Scientist: The target is 7,8-dihydroneopterin aldolase from Filimonas: MLTIHLNKLRFFAYHGLYEEETVAGEEFELDVHLQYIPATLPIHHVKETVDYTGVYKLIKERMARPELFLETLAYHIAEDIFTNFPAVLSVDITVTKLRPPVVNFTGNISVQYVVNRSAV

The starting design is a 93-residue minibinder: MDFEEAAKLAEKFLRYERRARKRGEYPYLSEKNRRKLLRFLRAVREDPELKKRLLEKYPDLDTRELAISYTKGRQEYELRKASGEEPEEAEEE

Co-folded model of the target and the binder:
């Protein structure tokens, strides 16, 4: 089983519950891990692996569509990956809001969604 | 939103944020002024020429920072109100 790590992906996006942040935008960091079983080793062609540039493109497109909840965003990213990359067996997505506009809060906030492909 | 209106709003919201920061606080807006802030933030996001002109006049303008400050200010106001305090609005003119 191979795991592909798309680490520390940075996006400026408009997700959130507060109107001000959804208008002005803010910075997010995503960590996305994909598991698949290669049909052949060693891998000699892109079609034998999961094309992570295509995965990144799906993530970028979803990040451009504002969501109220980071949980919902993570759910949709996982669904997009499963739909477009049939070889992917599991997805581990962490979405981090780097500067949450929460008073008396000095850190960041992350939502992690870990999911296996549903059986038929 | 034309430049004259946007410049007045930029100056107002920057001034309120600076004054609150001097008191170690986040700025609070009435609902009326909060709606003006939202209109201002949207205008700057959607009009690159307006944003460019505003940054020439107000180099320290950062709409992301303003949005964070005023969101925290509303939360700070609600916390004080819930504890029985009477917080002041960010008004002085």
């Amino acid at each position: 089983m191979l795991t592909i790590h798309l680490n520390k992906l940075r996006f400026f996006a408009y997700h959130g519950l507060y109107e001000e942040e959804t208008v002005a935008g803010e910075e997010f960091e995503l960590d996305v891990h994909l598991q698949y079983i290669p049909a052949t080793l060693p891998i000699h062609h892109v079609k034998e692996t999961v094309d992570y540039t295509g995965v990144y493109k799906l993530i970028k497109e979803r990040m451009a569509r504002p969501e109220l909840f980071l949980e919902t965003l993570a759910y949709h990213i996982a669904e997009d990956i499963f739909t477009n990359f049939p070889a992917v067996l599991s997805v581990d997505i962490t979405v981090t809001k780097l500067r949450p506009p929460v008073v008396n809060f000095t850190g960041n906030i992350s939502v992690q969604y870990v999911v296996n492909r549903s059986a038929v | 939103m034309d430049f004259e209106e946007a410049a007045k709003l930029a100056e107002k919201f920057l001034r309120y944020e600076r004054r609150a920061r001097k008191r170690g606080e986040y700025p609070y807006l009435s609902e009326k002024n909060r709606r003006k802030l939202l209109r201002f933030l949207r205008a700057v996001r959607e009009d690159p020429e307006l944003k460019k002109r505003l940054l020439e006049k107000y180099p320290d303008l950062d709409t992301r920072e303003l949005a964070i400050s005023y969101t925290k200010g509303r939360q700070e106001y609600e916390l004080r109100k819930a504890s029985g305090e009477e917080p002041e609005e960010a008004e002085e003119e």

How does it sit?

Colleague: Every structure and outcome here comes from prediction rather than measurement. The binder mainly uses two helices. On helix 2, Arg34 forms salt bridges with the target's Glu19 and Glu20, Leu38 lies against both, and Arg45 hydrogen bonds to the backbone of the target's Thr22 and Val23. On helix 4, Thr71, Lys72 and Gln75 meet the target's Pro101 to Val103 loop, Arg74 pairs with its Glu20, and Arg64 and Glu65 sit near its Arg99.

Scientist: Each step mutates the best design so far. How would Gln75Phe change the binder's engagement with the target?

Colleague: It greatly weakens predicted engagement. Gln75 hydrogen bonds to the backbone of the target's Pro101 and Val103. Phenylalanine's ring cannot make those bonds, which may be why the variant has no reliable placement on the target.

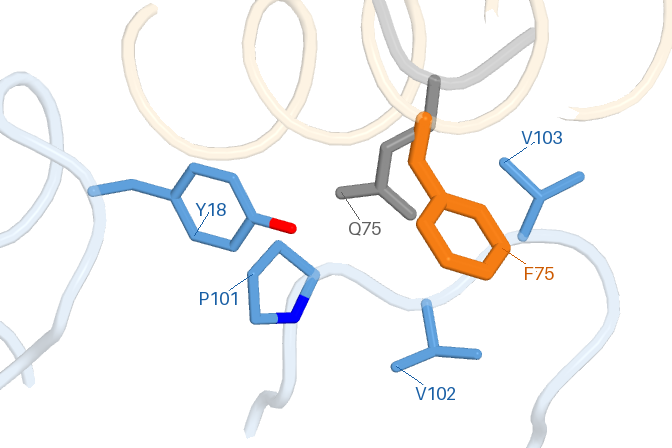
Gln75Phe near the target's Tyr18 and Pro101 to Val103, with the old side chain gray, the new one orange and target residues blue. These views use one predicted model apiece and draw its polar contacts as dashes; some don't hold up in repeat predictions, and the text doesn't count them.

Scientist: Would Leu38Asn with Lys72Ile tighten or loosen the grip?

Colleague: Loosen it sharply, as modelled. Leu38 rests on the target's Glu19 and Glu20, and Lys72 stretches along its Pro101 to Val103. One becomes polar, the other shorter and branched. The resulting complex is too uncertain to describe, and either mutation could be responsible.

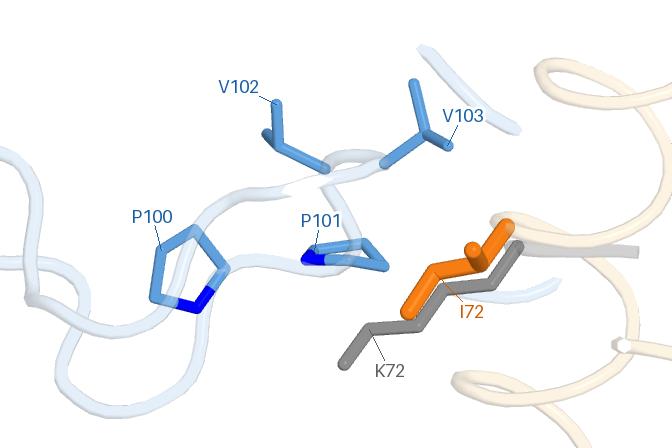
Lys72Ile beside the target's Pro100 to Val103.

Scientist: Is Leu41Trp with Ala67His harmful or helpful to the complex?

Colleague: Very harmful, by prediction. Leu41 on helix 2 only grazes the target's Glu20 and Val23, while Ala67 on helix 4 sits against that same glutamate. Two rings might crowd this area, but no dependable arrangement emerges to confirm that.

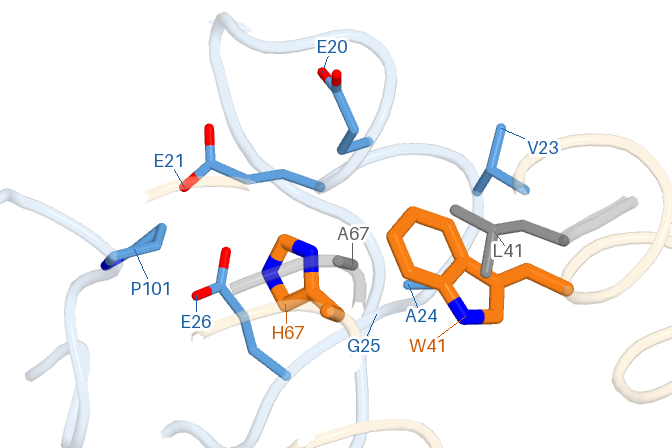
Ala67His and Leu41Trp near the target's Glu20, Glu21 and Val23 to Glu26.

Scientist: Pick the word for binding with Leu38Trp and Glu76Val: stronger or weaker?

Colleague: Much weaker, as computed. Trp38 still covers the target's Glu19 and Glu20, and Val76 on helix 4 settles against its Val103, which Glu76 hardly reached. Gln75 shifts from the target's Val102 toward Tyr18. These contacts don't explain the drop, and we keep the starting design.

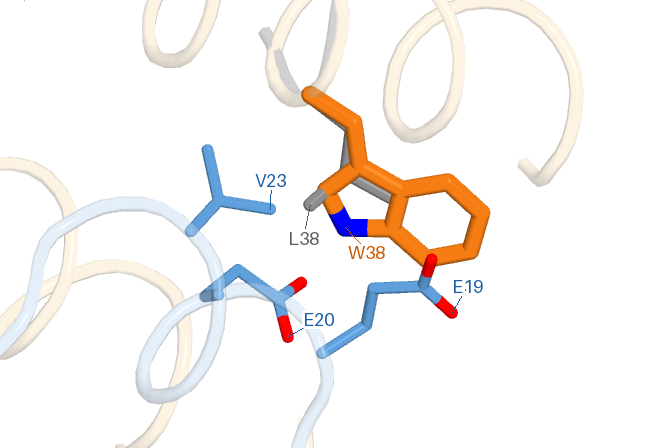
Leu38Trp beside the target's Glu19, Glu20 and Val23.

Scientist: What happens to binding in the Thr71Ile variant?

Colleague: Predicted binding goes up. Thr71 touches the target's Tyr18 and Pro101; isoleucine keeps both and also reaches Glu20 and Glu21. A larger nonpolar side chain plausibly fills the space between the two rings and the glutamates' carbon stems. The binder's Gln75 also gains a hydrogen bond to Tyr18, though it leaves the target's Val102. This becomes the best design so far.

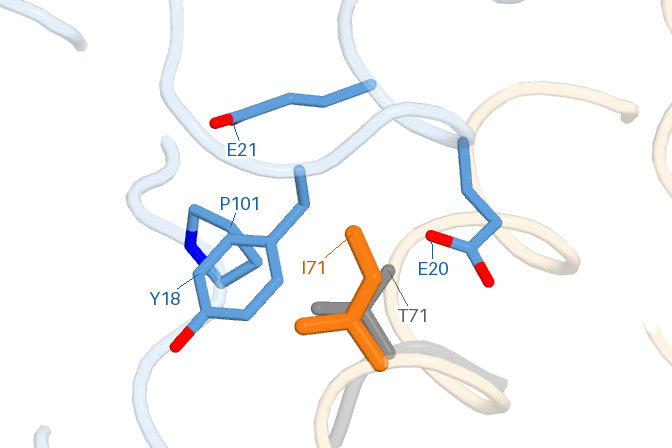
Thr71Ile among the target's Tyr18, Glu20, Glu21 and Pro101.

Scientist: Does Leu38Thr with Arg45Glu make the binder less effective?

Colleague: Yes, far less effective in the prediction. Thr38 keeps the target's Glu19 but loses Glu20. Glu45 gives up arginine's contact with the target's Tyr14 and its backbone hydrogen bonds, merely brushing Val23 and Ala24. Glutamate cannot donate those bonds and adds negative charge near an acidic stretch, though the two mutations can't be judged separately.

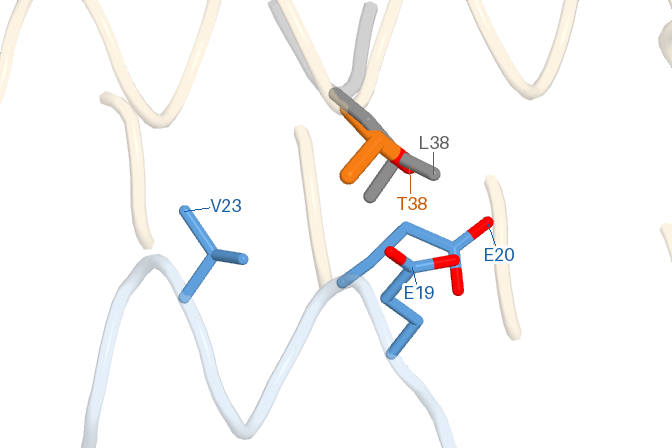
Leu38Thr beside the target's Glu19, Glu20 and Val23.

Scientist: How would Leu37Arg change engagement?

Colleague: It should weaken it greatly. Leu37 on helix 2 only skims the target's Glu20, and arginine finds no lasting partner despite that nearby negative charge. The binder's Arg34 and Leu41 lose packing on Glu20, and Arg45 loses its bond to the target's Val23. Perhaps the leucine helps seat this helix.

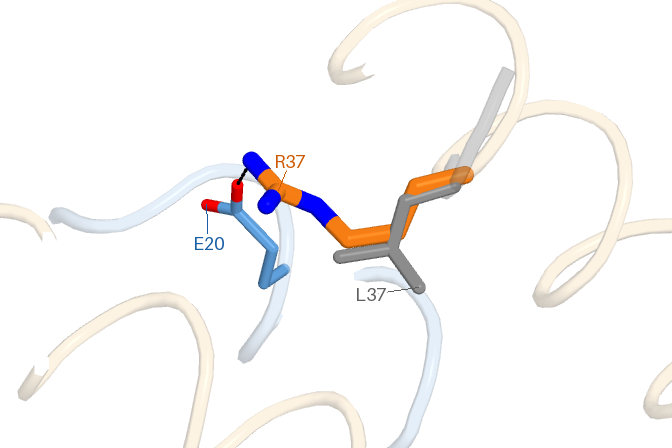
Leu37Arg near the target's Glu20.

Scientist: Would Arg34Asn tighten or loosen the grip?

Colleague: Neither, according to the prediction. Salt bridges with the target's Glu19 and Glu20 give way to a hydrogen bond with Glu20. Water competes for charged groups, so those bridges may be worth little more than a neutral polar contact. Arg34 stays.

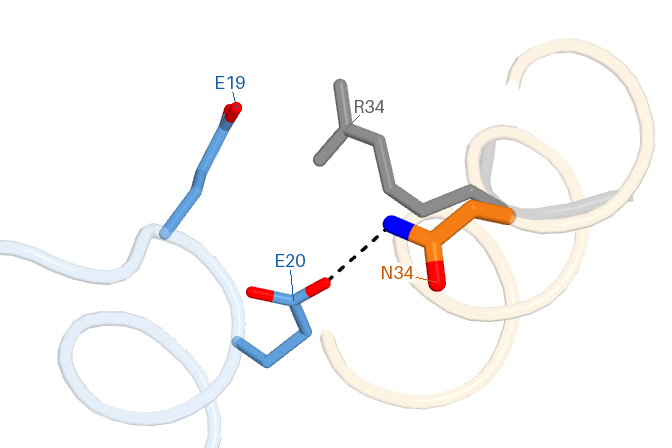
Arg34Asn beside the target's Glu19 and Glu20.

Scientist: Is Arg42Tyr with Leu79Tyr harmful or helpful?

Colleague: It is predicted to be roughly neutral. On helix 2, Tyr42 leans on the target's Val23 as arginine did, suggesting that either a ring or a long carbon stem serves. On helix 4, Tyr79 loses leucine's faint contact with the target's Val103 and Asn104. Neither mutation is kept.

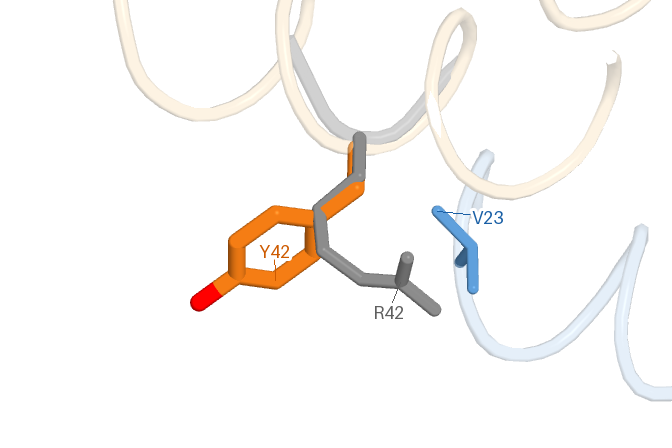
Arg42Tyr beside the target's Val23.

Scientist: Stronger or weaker binding for Ile68Lys?

Colleague: About equal, as modelled. Ile68 on helix 4 lies against the target's Arg99 and Pro101. Lysine preserves that packing and adds a salt bridge with the target's Glu26, but brings positive charge close to Arg99. Attraction and repulsion may cancel, and Ile68 remains.

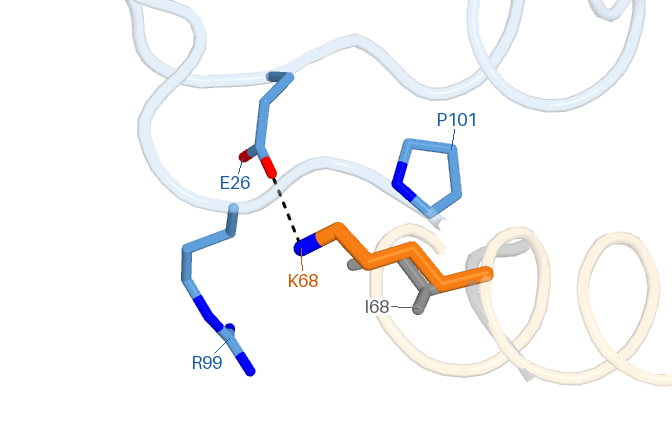
Ile68Lys among the target's Glu26, Arg99 and Pro101.

Scientist: What happens to binding with Ala67Phe and Lys72Ala?

Colleague: It is expected to fall steeply. Phe67 extends beyond the target's Glu20 to Glu21 and Ala24, but Ala72 abandons most of lysine's contact with the Pro101 to Val103 loop. The binder's Arg45 also loses its bond to the target's Thr22. The ring may displace the binder, the missing lysine may matter, or both.

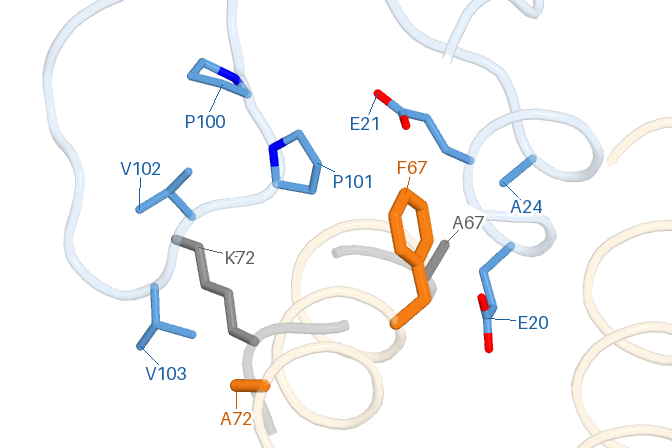
Ala67Phe and Lys72Ala with the target's Glu20, Glu21, Ala24 and Pro100 to Val103.

Scientist: Does Thr63Ile with Arg64Val make the binder less effective?

Colleague: No, the prediction has it more effective. Both sit early in helix 4, and Ile63, like threonine, scarcely reaches the target's Ala24. Arg64 lay against the target's Gly25 and Glu26, close to the like-charged Arg99. Valine nestles against Phe12, Glu26 and Arg99, while the binder's Asp62 gains a salt bridge with that arginine. Relieved repulsion is a plausible reason, though neither mutation appears alone. Both join Ile71 in the best design so far.

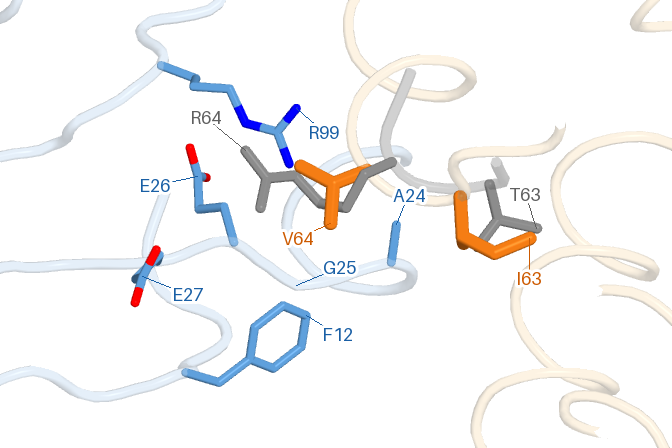
Arg64Val and Thr63Ile near the target's Phe12, Ala24, Glu26 and Arg99.

Scientist: How would Ile68Tyr change engagement?

Colleague: Computed engagement weakens a great deal. Tyrosine keeps the target's Arg99 and Pro101 and adds a hydrogen bond to Glu26, but the binder's Val64 loses Glu26 and Arg99, and Leu41 loses the target's Ala24. Since flexible lysine was tolerated here, I suspect the rigid ring pushes its neighbors out of place.

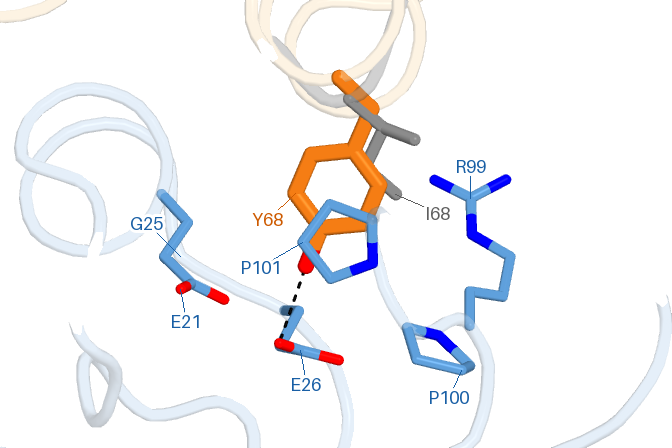
Ile68Tyr near the target's Glu26, Arg99 and Pro101.

Scientist: Would Lys22Glu with Leu79Ile tighten or loosen the grip?

Colleague: Likely neither, as modelled. Position 22 on helix 1 makes no sustained target contact with either charge, and Ile79 stays at the fringe of the target's Val103 and Asn104, like leucine. We keep neither.

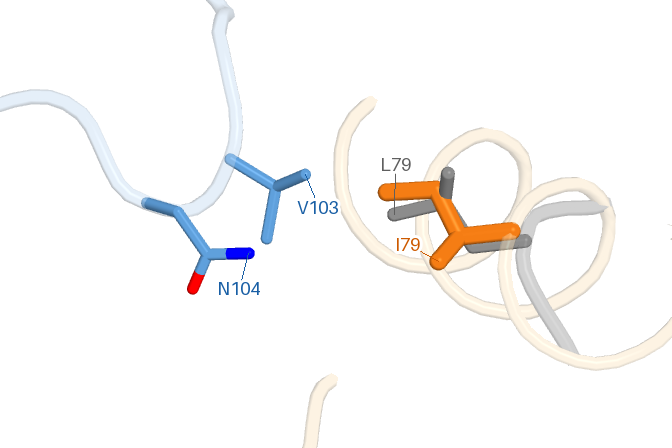
Leu79Ile near the target's Val103 and Asn104.

Scientist: Is Lys8Arg with Ile68Lys harmful or helpful?

Colleague: The predicted effect is roughly neutral. Position 8 on helix 1 stays off the interface. Lys68 again pairs with the target's Glu26 and now bonds to the backbone of Arg99, but the like charges remain close, and the binder's Asp62 and Val64 lose their contacts with Arg99. Gains seem to offset losses, and the pair is left behind.

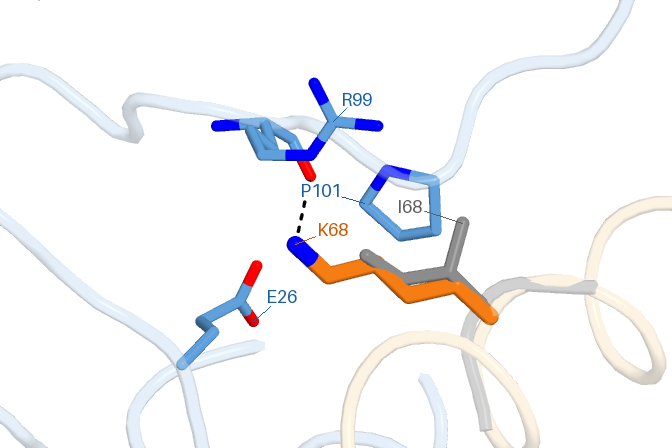
Ile68Lys with the target's Glu26, Arg99 and Pro101.

Scientist: Stronger or weaker binding for Ser30Gly?

Colleague: About equal, by prediction. Neither residue holds on to the target from this binder loop, so extra flexibility seems to matter little, although Glu76 loses contact with the target's Val103. Ser30 stays.

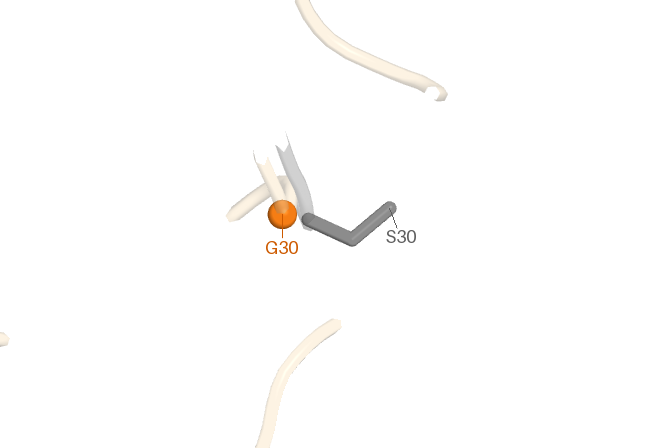
Ser30Gly, with no target residue close enough to draw.

Scientist: Which design comes out best overall?

Colleague: The one carrying Thr63Ile, Arg64Val and Thr71Ile. It has a confidently modelled interface and far better predicted binding than the start: MDFEEAAKLAEKFLRYERRARKRGEYPYLSEKNRRKLLRFLRAVREDPELKKRLLEKYPDLDIVELAISYIKGRQEYELRKASGEEPEEAEEE

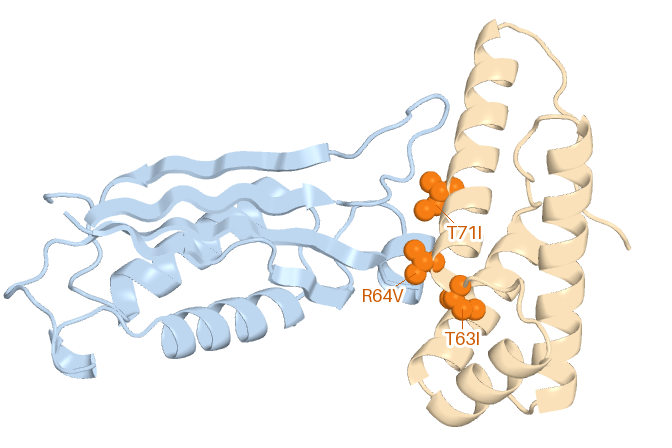
The whole final complex, with the target pale blue, the binder pale orange and the side chains that differ from the start as orange spheres.

Scientist: So what does this target want from a binder?

Colleague: The predictions favor nonpolar packing along helix 4, flanked by polar anchors. The clearest case is isoleucine at 71, between the target's Tyr18 and Pro101. Near the target's Phe12 and Arg99, they favor valine at 64, introduced alongside Ile63, with the binder's Asp62 and Glu65 supplying opposite charge. Position 68 accepts isoleucine or lysine, and Gln75 provides backbone hydrogen bonds to the target's loop.

They also favor keeping the binder's Leu38, Arg45, small Ala67 and long Lys72, although those changed only in pairs. Positions 34, 42 and 79 look more tolerant. Avoid phenylalanine at 75, tyrosine at 68 and arginine at 37, and be wary of an added contact that costs its neighbors theirs.